The surface that the binder covered was mostly helical, with greasy side chains lying among several arginines and a short loop at one edge. It belonged to a MauE domain-containing protein from Micrococcales (MauE is a methylamine utilisation protein), and the binder was a nanobody. Every structure and outcome here was computed, with effects judged by comparing predicted interfaces, and nothing was measured.

The target sequence was: MSSADAPHVTTPGPAALTSVMFAVTGVTHLARPRTFDAIVPRMLPGPARAWTIGSGLIELALAGAVWNRRTRRGGGLASAVFLVAVFPANVRTVRLVRDRSARARAMAWARLPVQVPLVILALRAATDPR

The starting nanobody, numbered sequentially rather than by an antibody scheme, was: QVQLQESGGGLVQAGGSLRLSCAASERIPSDFDMGWFRQAPGREREFLAQIRLSDGSTYYAESVKDRTTISRDNAKNTVYLEMNNLNADDTGIYFCAAWGLPVFPQGGFEEYWGQGTQVTVSS

Structure prediction before any mutation:
Amino acid sequence: MSSADAPHVTTPGPAALTSVMFAVTGVTHLARPRTFDAIVPRMLPGPARAWTIGSGLIELALAGAVWNRRTRRGGGLASAVFLVAVFPANVRTVRLVRDRSARARAMAWARLPVQVPLVILALRAATDPR
Amino acid sequence: QVQLQESGGGLVQAGGSLRLSCAASERIPSDFDMGWFRQAPGREREFLAQIRLSDGSTYYAESVKDRTTISRDNAKNTVYLEMNNLNADDTGIYFCAAWGLPVFPQGGFEEYWGQGTQVTVSS
């Protein structure tokens, strides 16, 4: 059976995966901002809520930019930069849960190495022809 | 917003016991934990105990495990801390907190803190 004759459902490419991830995380930032306020690094100026809402809006913009083929290269590169830029908040999460349950600590620590494949995914999304 | 209010602090004699309460202003999601911390003057805040709201499982700091009990009353949105055999080192401000698990993969950590209640242990 030729892949050209396959049903509409195909394996999602890097652009679709990156776009959906940012759409979900962006909506989550706007719908449940308290979840992210505590992890905003303390060195950043201004209220944590502003950073939470602003980053959520950026994530939605990145989702759109990666979804649209015309903006996908810039969107994927910007997504990779954004993922690197928000890494300190994930480090802060580890510090915040250091004295909590093993489950909370494990989840926070597990997120740190996931940063690498997420950045790689965003970079691959930038050149995804699909 | 969820507000946490501690009560039950005060002056306690060495060797005595304390029982603190933490009332939440509204129902806290069942996938959250609630717990207690304390801060002695000039020291960093330290974890004491926690309870998972979904199944009631508990976890205690090793330093106080043998004399500490955390419990809850779901009907009242209230969590309790009992600590026995108090000594002067137990003096400090005791805080109630509630928190969710970190959200994966973007990170995220919802938490709430009470204002704290003073416990003073005298000899």

Its CDR3 made most of the contacts, reaching from the target's Arg34 and Thr35 across to Arg100 and Arg111, while CDR2 and the framework met the loop around the target's Ser101.

The first mutant, V103A in CDR3, was predicted to bind more tightly than the start. The valine had rested on the target's Thr35, whereas alanine made no steady contact. The binder's Pro102 took over Thr35 and gained a backbone hydrogen bond to the target's Arg111, so the smaller side chain may have let the loop resettle. This became the running best.

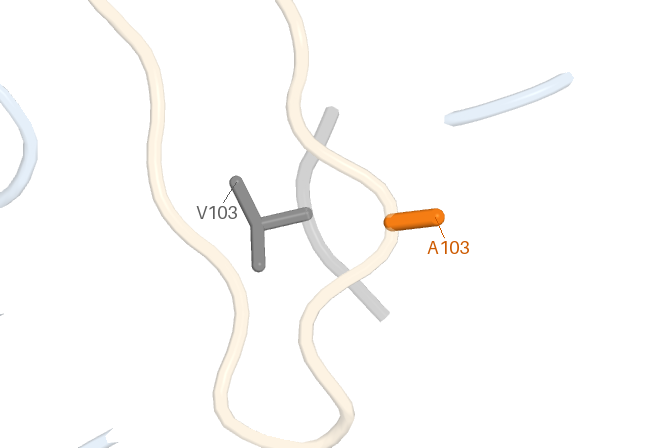
V103A, with the old side chain in gray and the new in orange; target residues are blue in these close-ups, though none lay near enough to draw here. Dashes in these pictures mark polar contacts in a single prediction; some don't hold up in repeat predictions, and the text doesn't count them.

With G108H, also in CDR3, predicted binding was far weaker. The glycine's backbone had hydrogen-bonded to the target's Arg111, and with histidine no reliable pose emerged. Glycine fits spaces and backbone shapes that other residues cannot, and either could have mattered.

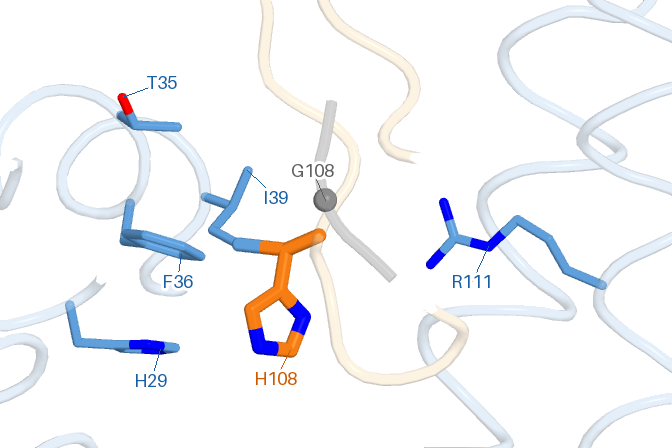
G108H beside the target's His29, Thr35, Phe36, Ile39 and Arg111.

The CDR3 pair P102L and Y112D was predicted to bind more tightly. Leucine gave up the proline's contacts with the target's Thr35 and Arg111 and lay against Phe36. Where tyrosine had only leaned on the target's Arg34, aspartate formed a salt bridge. Both changes made chemical sense, but their shares could not be separated. Both were carried forward.

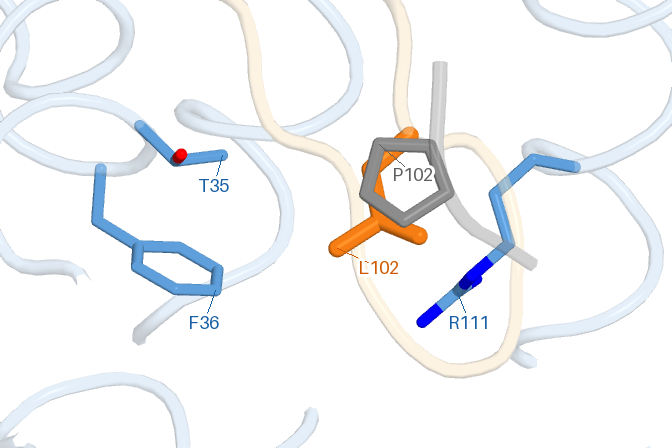
P102L with the target's Thr35, Phe36 and Arg111.

L102Y with E111L, again in CDR3, made predicted binding much weaker. The binder's Leu102 had touched the target's Phe36, and its Glu111 had held Arg34 through the backbone and Arg100 through a salt bridge. The mutant could not be placed with confidence, perhaps because of the added bulk, the lost charge or both.

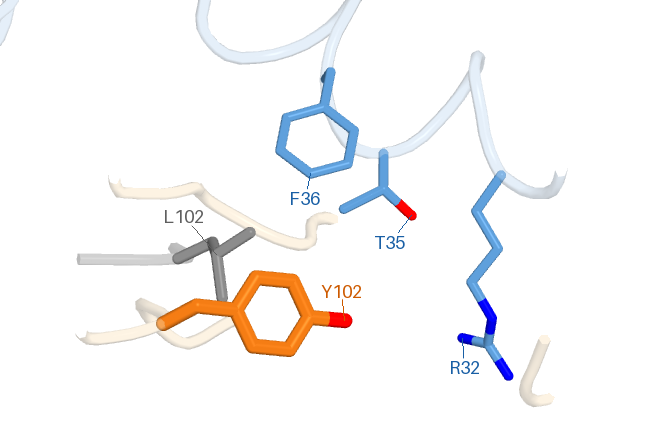
L102Y near the target's Arg32, Thr35 and Phe36.

The CDR3 mutant carrying G107S and D112N was predicted to bind far more weakly. The glycine's backbone hydrogen bond to the target's Asn90 vanished, and serine only grazed Thr25, Phe36 and Arg111. Neutral asparagine lost the salt bridge to the target's Arg34, and the whole binder shifted. Either edit could have unsettled it.

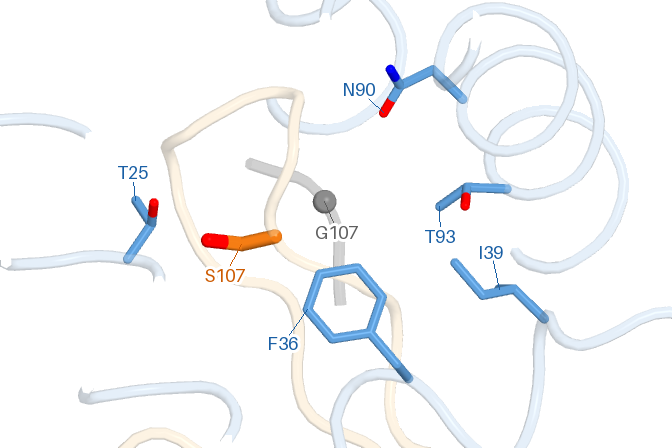
G107S among the target's Thr25, Phe36, Ile39, Asn90 and Thr93.

Predicted binding was weaker with Y59I in CDR2 and P105V in CDR3. Isoleucine kept the tyrosine's contact with the target's Ser101 and added Arg103. Valine kept the proline's contacts with the target's Met21 and Arg111 but lost Thr25. Next door, the binder's Phe104 left the target's Ala110 and Val114, hinting that the loop's packing had been disturbed.

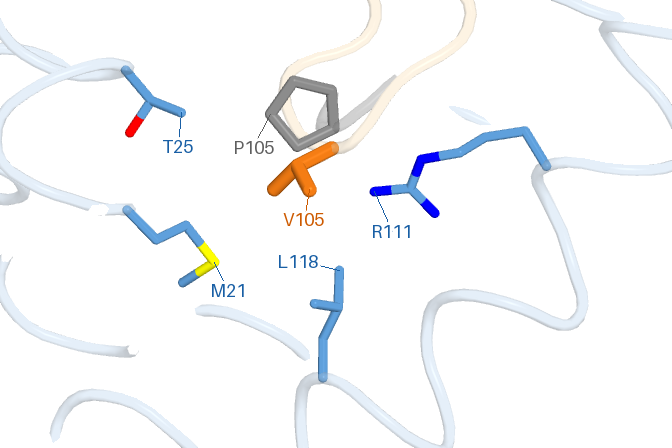
P105V with the target's Met21, Thr25, Arg111 and Leu118.

G108W and F109L, neighbors in CDR3, gave much weaker predicted binding. The glycine had skimmed the target's Thr35, Phe36, Ile39 and Thr93, while the phenylalanine had covered Leu96 and Val97 and paired its backbone with that of Thr35. No dependable pose was found. Tryptophan probably lacked room, though losing the phenyl ring may also have counted.

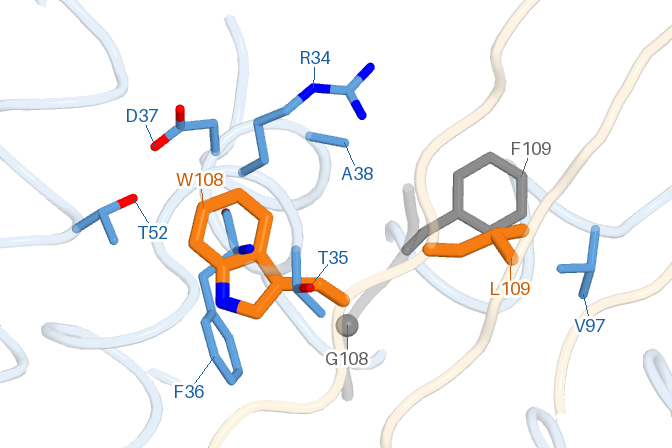
F109L and G108W laid onto the earlier pose, near the target's Arg34 to Ala38, Thr52 and Val97.

Combining R52S in CDR2 with G108L in CDR3 also left predicted binding far weaker. The binder's Arg52 had sat close to the target's Arg103, so serine removed a likely repulsion, but the resulting pose was too uncertain to show any benefit. Histidine, tryptophan and leucine at the binder's position 108 had now all accompanied a loss of the pose, suggesting that it needed glycine.

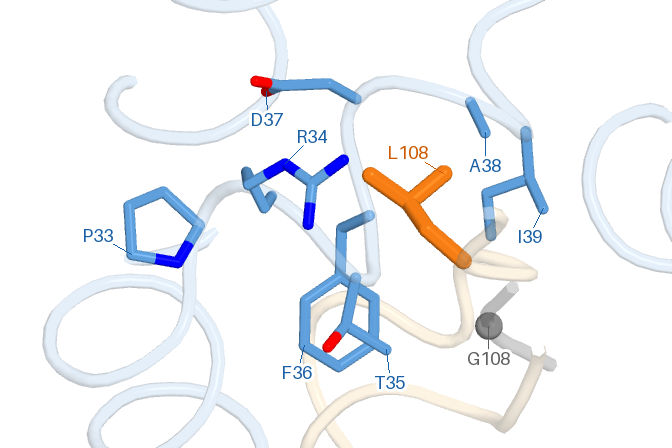
G108L laid onto the earlier pose, against the target's Pro33 to Ile39.

L101W with F104Y, both in CDR3, was predicted to bind much more weakly. Leucine had nestled against the target's Val97 and Ala104, and phenylalanine against Ala110, Arg111 and Val114. The mutant had no trustworthy pose. These largely nonpolar patches may have suited neither a bigger ring nor a hydroxyl.

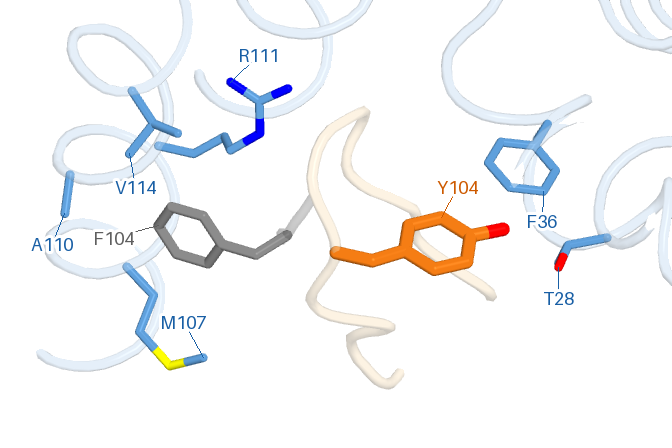
F104Y with the target's Thr28, Phe36, Met107, Ala110, Arg111 and Val114.

W99F, at the base of CDR3, weakened predicted binding greatly. Both rings lay against the target's Arg100, so the contacts did not explain the drop. Tryptophan's broader face might have stacked better on the arginine or braced the loop.

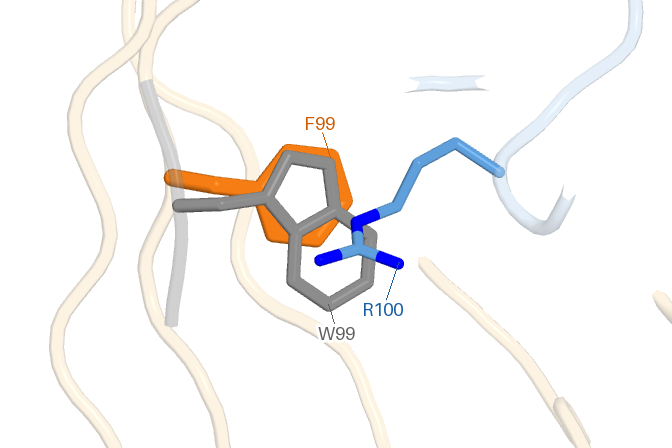
W99F beside the target's Arg100.

For E110A in CDR3, predicted binding was again far weaker. The glutamate had formed a salt bridge with the target's Arg34 and a hydrogen bond with Thr35. Alanine still touched Thr35 and bonded to its backbone, but had no charge to offer Arg34. Made alone, this edit argued for an acid facing that arginine.

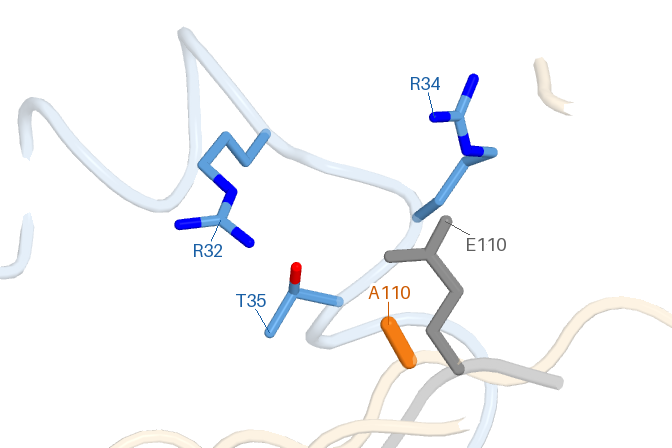
E110A with the target's Arg32, Arg34 and Thr35.

The CDR3 mutant with L102H and F109Y was predicted to bind more tightly. Histidine lay on the target's Thr35, where leucine had touched Phe36. Tyrosine kept the phenylalanine's backbone bond to the target's Thr35 and its packing on Leu96 and Val97, and added a hydrogen bond to Arg100. That bond was a plausible gain, although neither edit was tested alone. Both entered the running best.

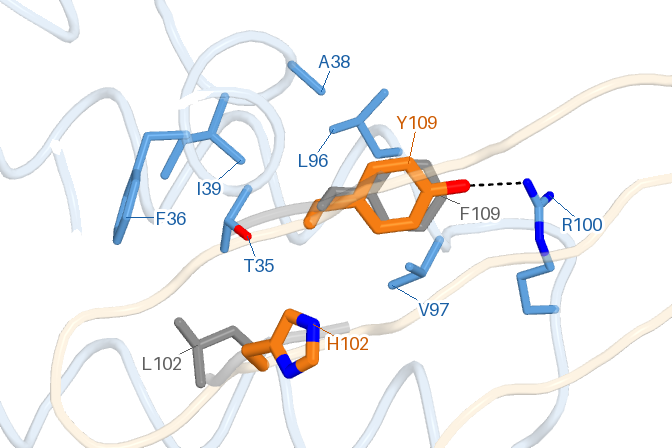
F109Y and L102H with the target's Thr35, Phe36, Leu96, Val97 and Arg100.

W99M with Y109W, both in CDR3, was predicted to bind far more weakly. The original tryptophan and tyrosine had both engaged the target's Arg100, and the mutant found no convincing pose. Methionine offered no flat ring, while the new tryptophan was bulkier than tyrosine and lacked its hydroxyl.

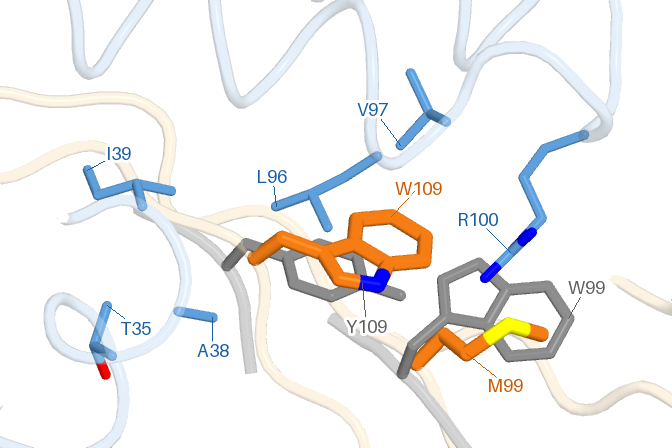
Y109W and W99M laid onto the earlier pose, near the target's Thr35, Leu96, Val97 and Arg100.

G107A added one methyl group to CDR3, and predicted binding became much weaker. Like the glycine, alanine just brushed the target's Phe36 and Arg111, now also Thr35. Around it the contacts changed, with the binder's His102 leaving the target's Thr35 and its Gln106 leaving Thr25. Together with the earlier serine, this suggested that the loop's shape relied on glycine.

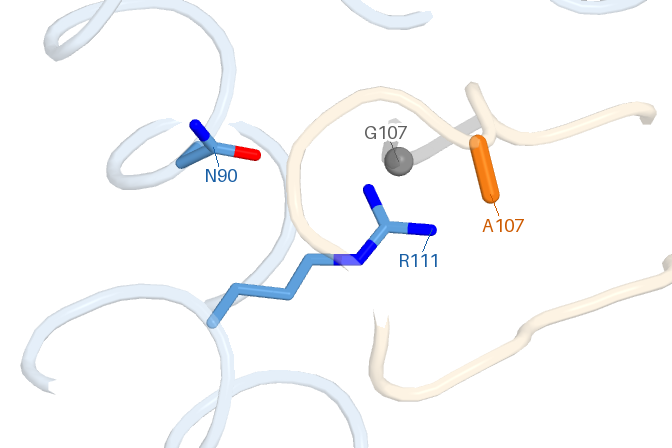
G107A near the target's Asn90 and Arg111.

Y59I, this time alone, made predicted binding far weaker. In the running best, this CDR2 tyrosine lay on the target's Arg100 and Ser101 and hydrogen-bonded to Arg105. Isoleucine touched the target's Ser101 and Arg103 but could not make that bond, and the binder's Gln50 lost its bond to the Ser101 backbone. The long, polar-tipped ring seemed to steady this edge.

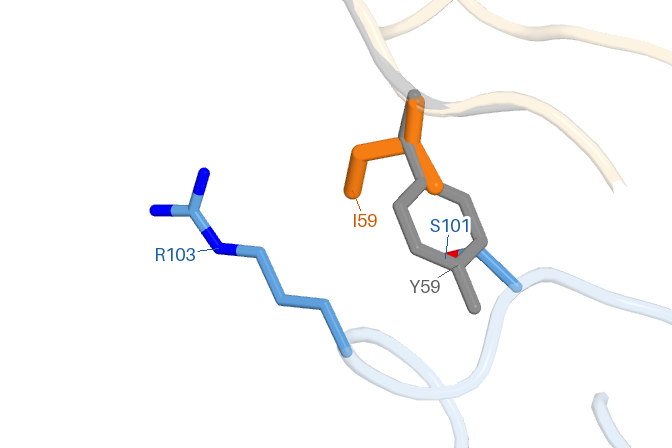
Y59I, with the old binder laid onto the new pose, beside the target's Ser101 and Arg103.

The CDR3 mutant Y109R was predicted to bind much more weakly, and its pose was unresolved. Tyrosine had given the target's Leu96 and Val97 a ring and Arg100 a hydrogen bond. Arginine would have brought positive charge to a greasy patch beside another arginine, a likely mismatch.

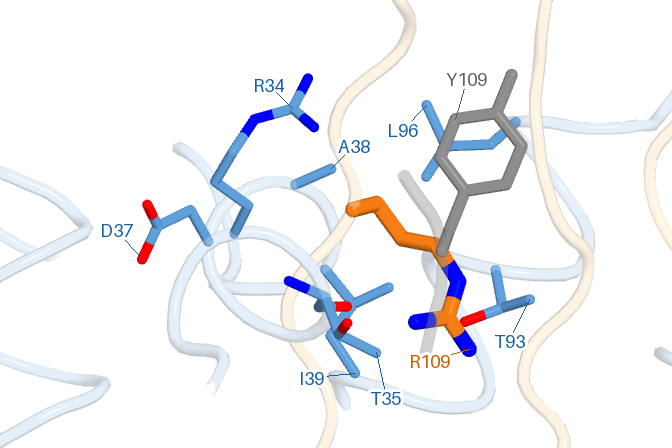
Y109R laid onto the earlier pose, among the target's Arg34, Thr35, Ile39, Thr93 and Leu96.

With A103P in CDR3, predicted binding fell to a far weaker level. By now the alanine touched the target's Met107 and made a backbone hydrogen bond to Arg111. Proline kept neither, and the binder's Phe104 picked up the target's Thr28, Thr35 and Phe36. Proline's rigid backbone probably redirected the loop.

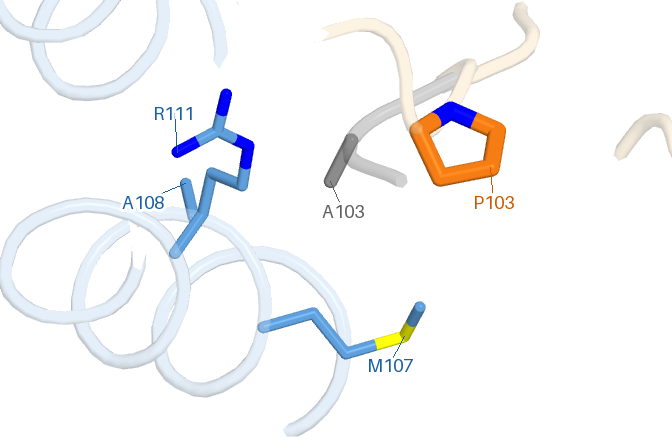
A103P with the target's Met107, Ala108 and Arg111.

F104Y alone, in CDR3, was predicted to bind far more weakly. Phenylalanine had packed against the target's Arg111 and Val114. Tyrosine lay instead on Thr25, Thr28, Thr35 and Phe36, holding Arg111 only through its backbone. The hydroxyl may have been unwelcome at the original site, and touching more residues did not compensate.

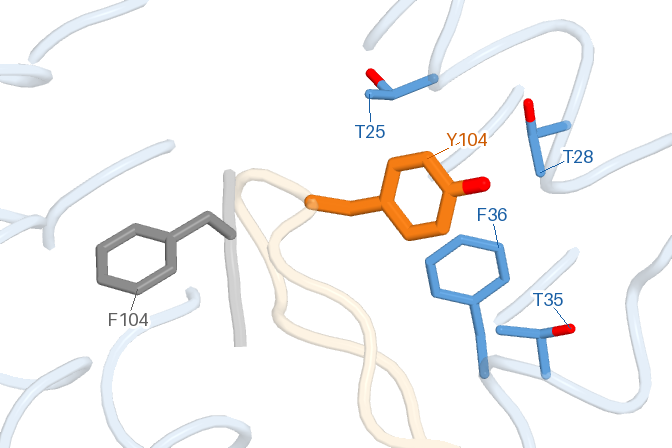
F104Y, with the old binder laid onto the new pose, near the target's Thr25, Thr28, Thr35 and Phe36.

The best design overall carried P102H, V103A, F109Y and Y112D. It had a confidently modelled interface and was predicted to bind far more tightly than the start.

Its sequence was: QVQLQESGGGLVQAGGSLRLSCAASERIPSDFDMGWFRQAPGREREFLAQIRLSDGSTYYAESVKDRTTISRDNAKNTVYLEMNNLNADDTGIYFCAAWGLHAFPQGGYEEDWGQGTQVTVSS

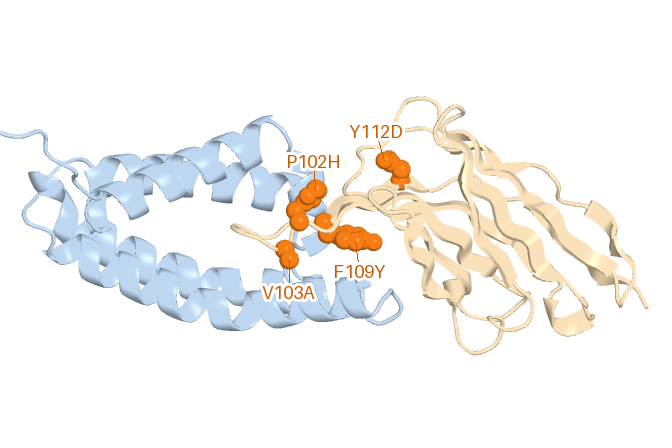
The final complex, with the target in pale blue, the binder in pale orange and side chains that differ from the start as orange spheres.

So what did this target want? The predictions favored acids facing its Arg34, supplied by the binder's Glu110 and Asp112. Around its Arg100 they favored large aromatics: Trp99, Tyr59, which also reached the target's Arg105, and Tyr109, which also covered the target's Leu96 and Val97 and bonded to the Thr35 backbone. Against the target's Arg111 and Val114, they preferred the plain ring of the binder's Phe104.

Within CDR3, they favored a small alanine at 103 and glycines at 107 and 108, while position 102 accommodated proline, leucine or histidine. They disfavored adding side chains at those glycines, proline at 103, a hydroxyl at 104, positive charge at 109, smaller side chains at 59 or 99, and removing the acid at 110.